# An antibody Fv interface with thioredoxin

The target was thioredoxin from Flavobacteriales: MKEINNVKEYNTLLSQDKPILLDFYAEWCGPCQALLPVVAELAAKNEAIFEIHKVNVDQQPELAQQFGVRSIPALFFIKNGKVIDQLQGNQPQSVLQEKINKYSAN

The starting Fv, numbered sequentially along each chain, was: VH: EVQLQESGPSLVKPSQTLSLTCSVTGDKVRRKLWSWIRKFPGNKLEYMGYIDMFGNINYHPSLKSRISITRDTSKNQYYLQLNSVTTEDTATYYCASSIMSVWGAGTTVTVSS VL: DIVLTQSPATLSVTPGDSVSLSCRASQSVGKLLHWYQQKSHESPRLLIKYANKRLSGIPSRFSGSGSGTDFTLSINSVETEDFGMYFCQQAVDYHRTFGGGTKLEIK

Predicted starting complex, target first:
């Protein structure tokens, strides 16, 4: 799982065929910090079928604004350049894996 | 470099509202999470609450009925209001950024008749 | 609320001694625990974040360890500038809390 360091890196992900999961977080967000290892494990397990990455809202306010992030942690699923699902707050790994499987079909 | 400075009254009468301002330089109030903390006589620290970059707030449960944290992004300031103060609210009040990596100098507020 | 219990309340030492300061949480905080130093007439300073990550500019004689409920701040060979108060703070939930502090003083 890699940090998205700017809007250009995000736009590069959009040019790929894989669906994307973005985890919006900050250092000051306790629930975000608890979720990060879960998402990192999912990124490792699903590397072949999903682009799973994180975005620090303190460093990337433009991306946070573009996605309409109003609280964190916030998770966004992107397929074919469109946000197809979003989740707020901590999520069980099984819930996230189920959605990864669902959105990786096709 | 980020700097924070508290300002406000040093003496407040019981039952009045304590109002403090934190002025921020070297960063933008709209971009980060900002906190209020106080230190009581006897060296006890209490986390009072925060306002984040989205404008969301969270308060210590014991203060929830009396506290308000707000911000003015055009002035690059954020504020503490604490209603209905008692002598037990006598403390040094600090503003701090993010995970409290940068602290203001603190301002001592005495609640007394 | 998560209660953080720091021990000892006061630790009297001679410069050059190595010391350990304890912080125990009433329930697991994972690694979401921070350590602060406050010297007389100064504001608190963040030393260690996330149990064991020393901030830039903090001397290497400071180290943190632990996870879950039991945490330790270690100071290897205390220097005269290290005397003051030390606080732990948990950041698991929106209701952040501090420990009661440990005073490190010269014997």
């Amino acid at each position: 799982m890699k940090e998205i360091n700017n809007v250009k890196e995000y736009n590069t992900l959009l040019s790929q065929d894989k669906p994307i999961l973005l985890d919006f977080y900050a250092e000051w967000c306790g629930p975000c910090q608890a979720l990060l290892p879960v998402v990192a494990e999912l990124a490792a397990k699903n590397e072949a079928i999903f682009e799973i990455h994180k975005v620090n809202v303190d460093q990337q306010p433009e991306l946070a604004q573009q996605f309409g992030v109003r609280s964190i942690p916030a998770l966004f699923f992107i397929k074919n350049g469109k946000v197809i699902d979003q989740l707020q707050g901590n999520q069980p790994q099984s819930v996230l894996q189920e959605k990864i499987n669902k959105y990786s079909a096709n | 470099e980020v700097q924070l400075q508290e300002s406000g009254p040093s003496l407040v009468k019981p039952s009045q509202t304590l109002s403090l301002t934190c002025s921020v330089t070297g960063d933008k109030v709209r971009r980060k999470l900002w906190s209020w903390i106080r230190k009581f006589p006897g060296n006890k620290l209490e986390y009072m609450g925060y306002i984040d970059m989205f404008g969301n707030i969270n308060y210590h449960p014991s203060l929830k009925s009396r506290i308000s944290i707000t911000r003015d992004t055009s002035k690059n300031q954020y504020y503490l209001q604490l209603n209905s103060v008692t002598t037990e609210d006598t403390a040094t009040y600090y503003c701090a950024s993010s995970i409290m990596s940068v602290w203001g100098a603190g301002t001592t507020v005495t609640v007394s008749s | 609320d998560i209660v953080l219990t720091q021990s000892p309340a006061t630790l009297s030492v001679t410069p050059g001694d190595s010391v350990s300061l304890s912080c125990r949480a009433s329930q697991s905080v994972g690694k979401l625990l921070h350590w602060y130093q406050q010297k007389s007439h100064e504001s608190p300073r963040l030393l260690i974040k996330y149990a064991n990550k020393r901030l830039s500019g903090i001397p290497s004689r400071f180290s943190g360890s632990g996870s879950g409920t039991d945490f330790t701040l270690s100071i290897n060979s205390v220097e005269t500038e290290d005397f003051g108060m030390y606080f732990c703070q948990q950041a698991v939930d929106y209701h952040r809390t501090f420990g009661g502090g440990t005073k490190l003083e010269i014997k």

All structures and outcomes here are predictions, with no binding measurements behind them.

## The light-chain contacts

The first variant combined light K49->H with light Y50->H, and the modelled interface deteriorated sharply. In the starting design, which remained the template, light K49 formed a salt bridge with target E27, while light Y50 hydrogen-bonded to the E27 backbone and lay against E27 and Q33. The variant could not be placed reliably. Histidine, shorter and mostly uncharged, probably substituted poorly at one or both positions.

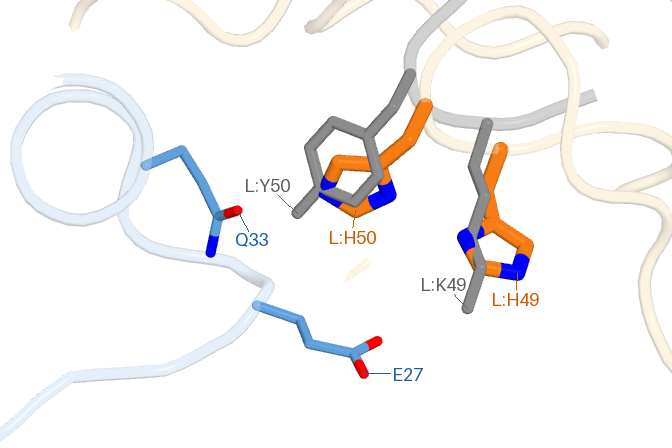
Light K49->H and Y50->H near target E27 and Q33, with old side chains in gray, new ones in orange and target residues in blue. Each close-up shows one of several predicted models, with close polar atoms joined by dashes; the text follows the consensus of the predictions, so the two can differ.

With light V92->T and light R96->S, the modelled interface also deteriorated greatly. Light V92 had only grazed target G30 and P31, whereas light R96 had hydrogen-bonded to the backbone of target W28. No dependable pose emerged. Serine was plausibly too short to keep that bond, although the two edits were not separated.

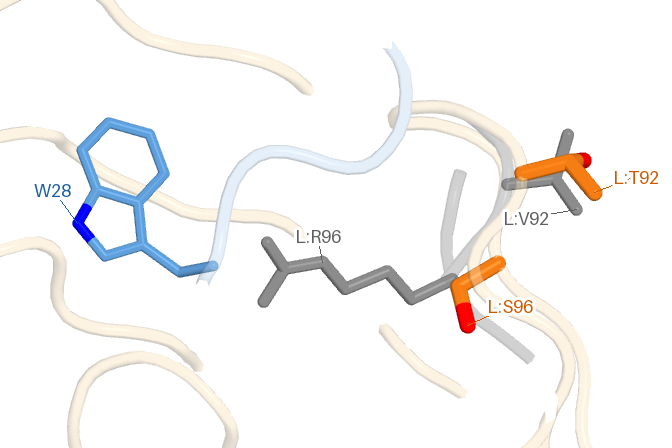
Light V92->T and R96->S beside target W28.

## The heavy-chain loops

Heavy K32->G and light D93->T improved the modelled interface substantially, and this variant became the template. Heavy K32 had rested against target D58; the glycine instead hydrogen-bonded to it through the backbone. Light position 93 made no persistent contact before or after, and light Y50 lost its packing against target E27. Removing the lysine side chain may have let the backbone approach the aspartate, but the gain belonged to the pair of edits.

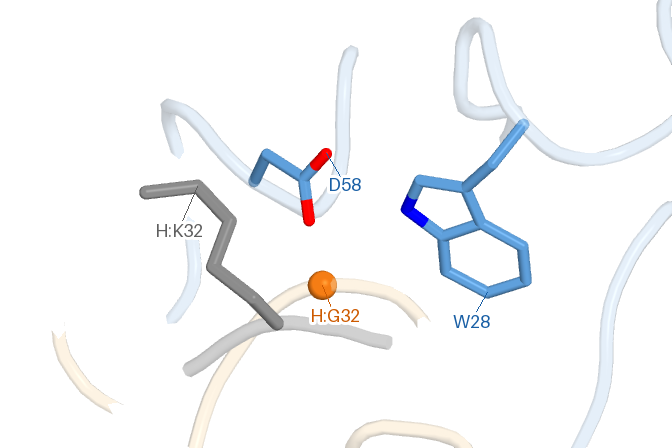
Heavy K32->G with target W28 and D58.

The next variant carried heavy F54->Q and heavy N56->Q, and its modelled interface deteriorated severely. Heavy F54 had nestled among target V57, V69, R70, S71 and I72, while heavy N56 had hydrogen-bonded to the R70 backbone. The variant's placement was uncertain, but a polar glutamine would be expected to cover this valine- and isoleucine-rich patch less well than an aromatic ring.

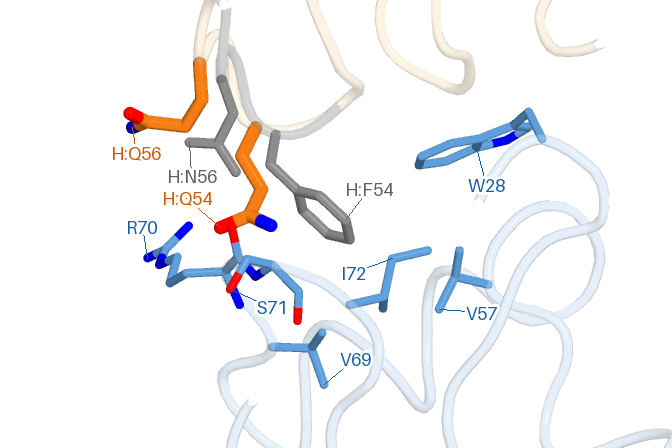
Heavy F54->Q and N56->Q, overlaid on the template's pose, with target W28, V57 and V69 to I72.

Pairing heavy I99->M with light Y94->Q left the modelled interface essentially unchanged, so the template was kept. Methionine packed against target E27 and W28 as isoleucine had, and heavy S98 gained a contact with W28. Light position 94 had no stable contact in either this template or the variant. Both hydrophobic side chains apparently suited heavy position 99.

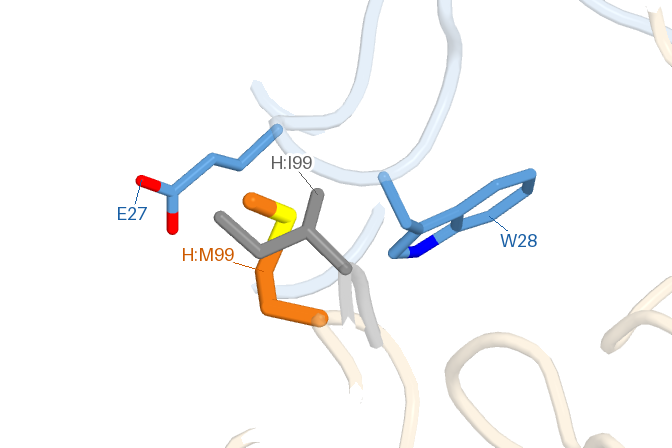
Heavy I99->M beside target E27 and W28.

When heavy F54->L was combined with light Y94->F, the modelled interface deteriorated steeply. No reliable pose was obtained. Because light Y94 had no persistent contact in this template, the likelier cause was the loss of the heavy F54 ring from the patch around target V69 and I72. Leucine preserved hydrophobicity but lacked the ring's broad, flat surface.

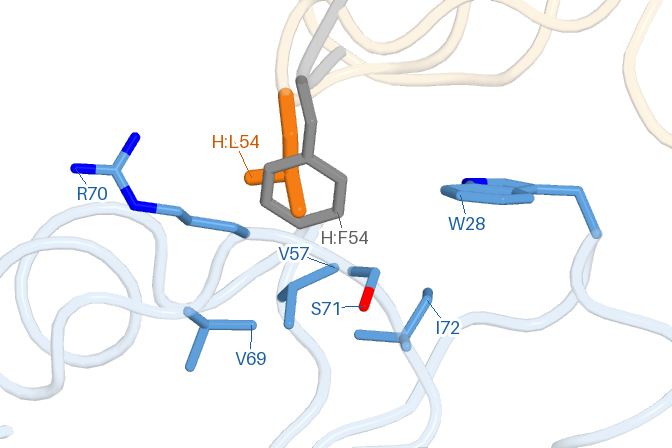
Heavy F54->L with target W28, V57 and V69 to I72.

## Around the target's E27 to A34 segment

Heavy I99->M returned alongside light K31->F, and the modelled interface improved, so both edits entered the template. Methionine again lay against target E27 and W28, and heavy S98 again reached W28. Light K31 had made no lasting contact, whereas the phenylalanine packed against Q33 and A34 in the target helix. Given the earlier neutral variant containing methionine, this added helix coverage was the more probable source of the gain, though it was never tested alone.

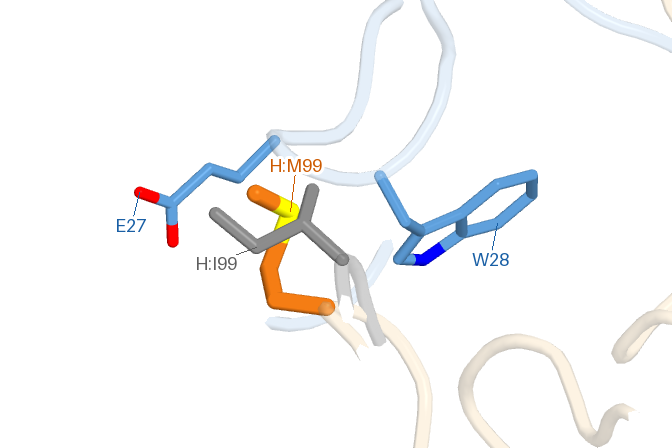
Heavy I99->M with target E27 and W28.

Against this template, light Y50->L with light Y94->I made the modelled interface deteriorate. Leucine had no hydroxyl to maintain the hydrogen bond to the target E27 backbone, and it only brushed Q33. Light Y94, which in this template leaned on target P31, lost that contact as isoleucine. New packing between light K49 and target E27 apparently failed to compensate for the two tyrosines.

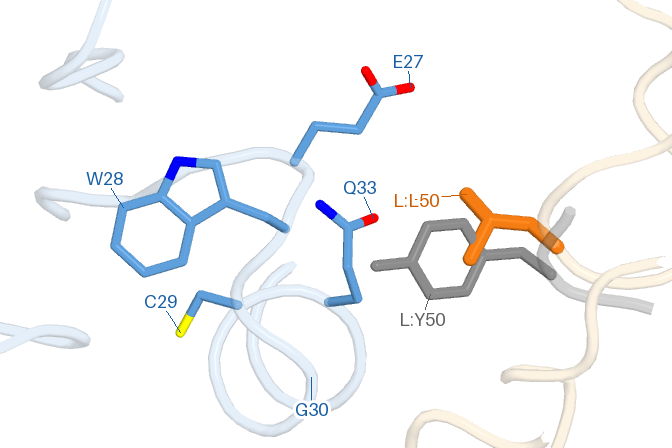
Light Y50->L near target E27 to G30 and Q33.

The edits heavy L33->K and heavy I57->T likewise caused the modelled interface to deteriorate. Lysine still touched target W28, as leucine had, and heavy position 57 had no regular contact in either form. The contacts therefore did not explain the result, although placing a charge beside the tryptophan may have carried a desolvation cost.

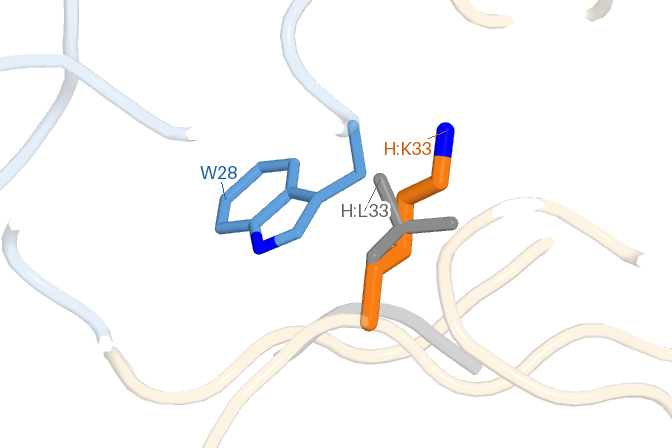
Heavy L33->K beside target W28.

Heavy F54->I, together with light Y94->F, produced a large deterioration of the modelled interface. In the template, heavy F54 covered target V57 and V69 to I72, and light Y94 met target P31; the variant had no trustworthy pose. A branched aliphatic side chain again seemed a poor replacement for the ring. Light Y94->F accompanied both aliphatic replacements, however, and could have contributed.

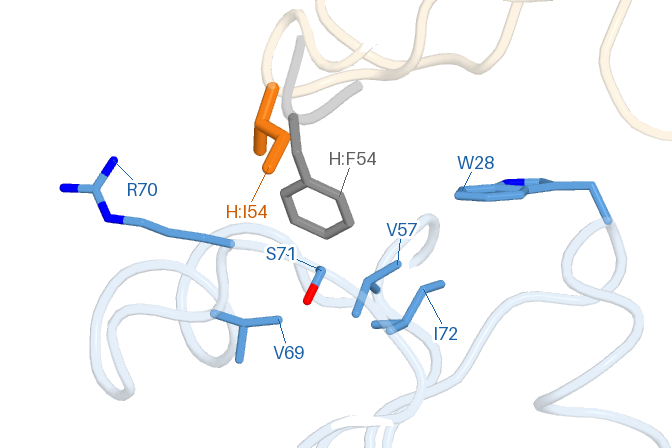
Heavy F54->I, superimposed on the template's pose, with target W28, V57 and V69 to I72.

In the variant with heavy M99->H and light Y50->T, the modelled interface deteriorated. Histidine retained the packing against target E27 and W28, but threonine kept neither the tyrosine's hydrogen bond to E27 nor its contact with Q33. Nearby, light F31 lost target Q33, light L32 lost target G30, and the salt bridge from light K49 to target E27 disappeared. This pattern suggested that a large residue at light position 50 helped seat its neighbors, although the histidine could also have shifted them.

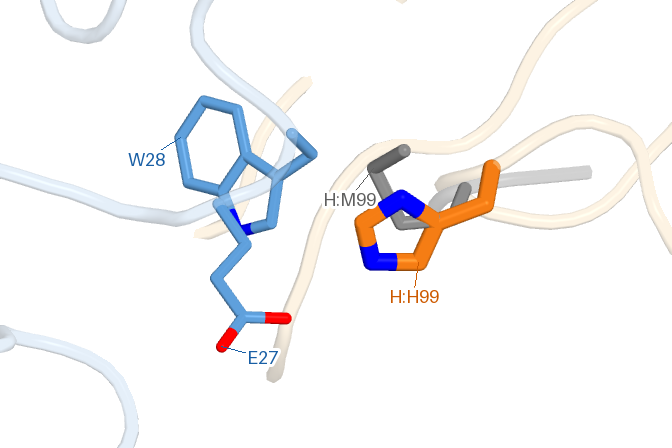
Heavy M99->H next to target E27 and W28.

## CDR-H1 and CDR-H2

After heavy L33->R and heavy N56->H were introduced, the modelled interface deteriorated. Arginine kept the contact with target W28 and added a hydrogen bond to its backbone, but light R96 lost its own bond there. Histidine touched target S71 in place of the asparagine's bond to the R70 backbone. Heavy F54 also lost target V57, and light Y94 lost target P31. The new hydrogen bond thus appeared to be an exchange, accompanied by losses elsewhere.

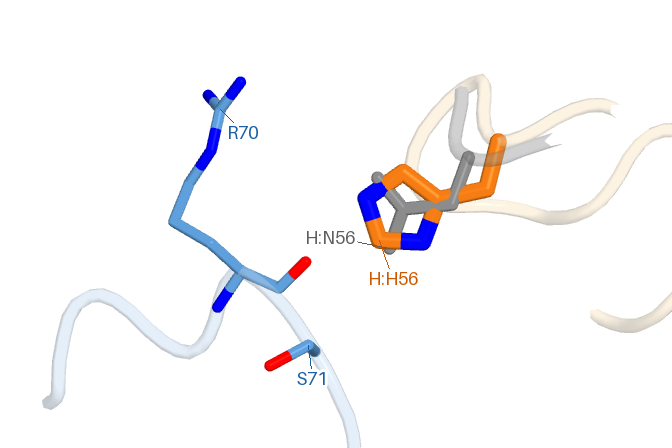
Heavy N56->H with target R70 and S71.

With heavy K28->S and heavy M53->L, the modelled interface held roughly level, and neither edit was carried forward. Heavy position 28 made no sustained contact, while leucine reproduced the methionine's packing against target W28 and V57. This site seemed to accept either medium-sized hydrophobic side chain.

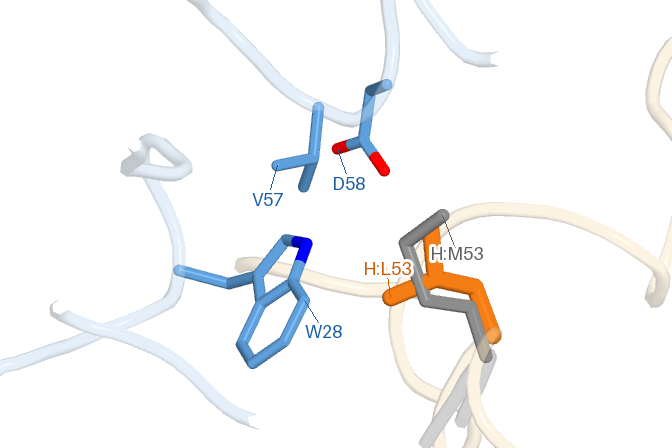
Heavy M53->L near target W28, V57 and D58.

Combining heavy G32->D with light R96->K made the modelled interface deteriorate drastically. The template's hydrogen bonds, from the heavy G32 backbone to target D58 and from light R96 to the target W28 backbone, could not be assessed in the poorly defined complex. Aspartate may have been repelled by D58, and lysine may have lacked arginine's reach and bonding geometry despite sharing its charge.

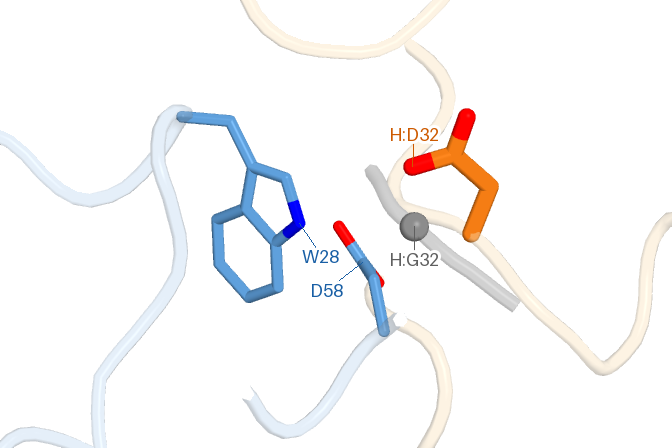
Heavy G32->D, laid onto the template's pose, with target W28 and D58.

Heavy D52->E and heavy N56->Q each lengthened a side chain by one methylene group, and the modelled interface deteriorated. Glutamate still lay against target W28, and glutamine still bonded to the target R70 backbone. The contacts offered no explanation, though longer side chains may have fitted less comfortably.

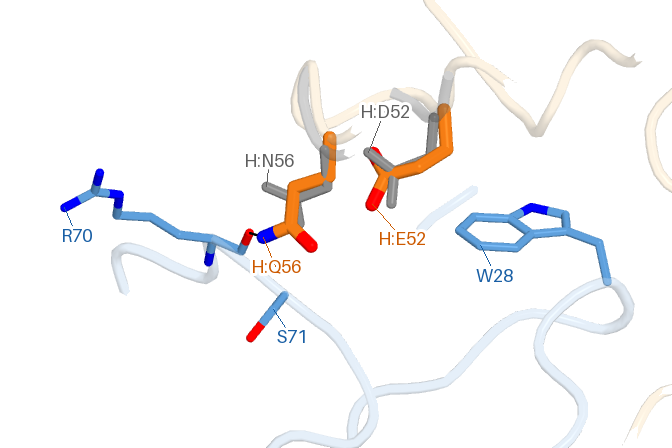
Heavy D52->E and N56->Q with target W28, R70 and S71.

## The interface as a whole

The best design was the template carrying heavy K32->G, heavy I99->M, light K31->F and light D93->T. Its modelled interface was confidently predicted and greatly improved over the start.

Its sequence was: VH: EVQLQESGPSLVKPSQTLSLTCSVTGDKVRRGLWSWIRKFPGNKLEYMGYIDMFGNINYHPSLKSRISITRDTSKNQYYLQLNSVTTEDTATYYCASSMMSVWGAGTTVTVSS VL: DIVLTQSPATLSVTPGDSVSLSCRASQSVGFLLHWYQQKSHESPRLLIKYANKRLSGIPSRFSGSGSGTDFTLSINSVETEDFGMYFCQQAVTYHRTFGGGTKLEIK

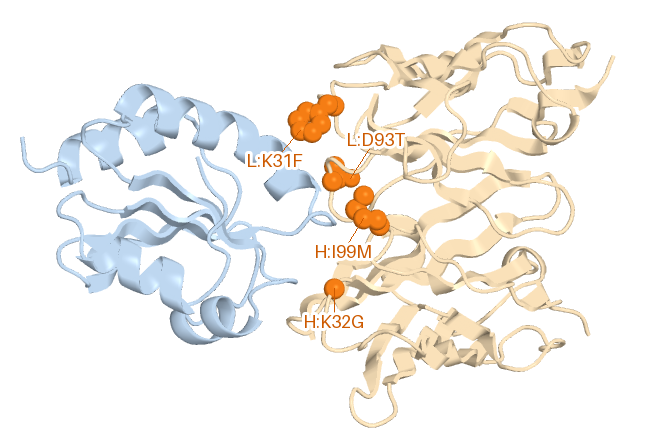
The final complex, with the target in pale blue, the binder in pale orange and side chains that differ from the start as orange spheres.

The predictions favored a binder that surrounded target W28 with heavy L33, D52, M53, S98 and M99 and bonded to its backbone through light R96. Leucine at heavy 53 and isoleucine at heavy 99 appeared acceptable. Beside this core, they favored an aromatic ring at heavy 54 over target V57 and V69 to I72, a short amide at heavy 56 for the target R70 backbone, and glycine at heavy 32 next to target D58. On the light chain, they favored a positive K49 and a hydrogen-bonding Y50 facing target E27, with F31, L32 and Y94 covering the target helix from G30 to A34.

Although drawn from paired edits, the predictions argued against aliphatic or polar replacements for heavy F54, positive charge at heavy 33, an acid at heavy 32, larger side chains at heavy 52 and 56, and shorter ones at light 49, 50 and 96.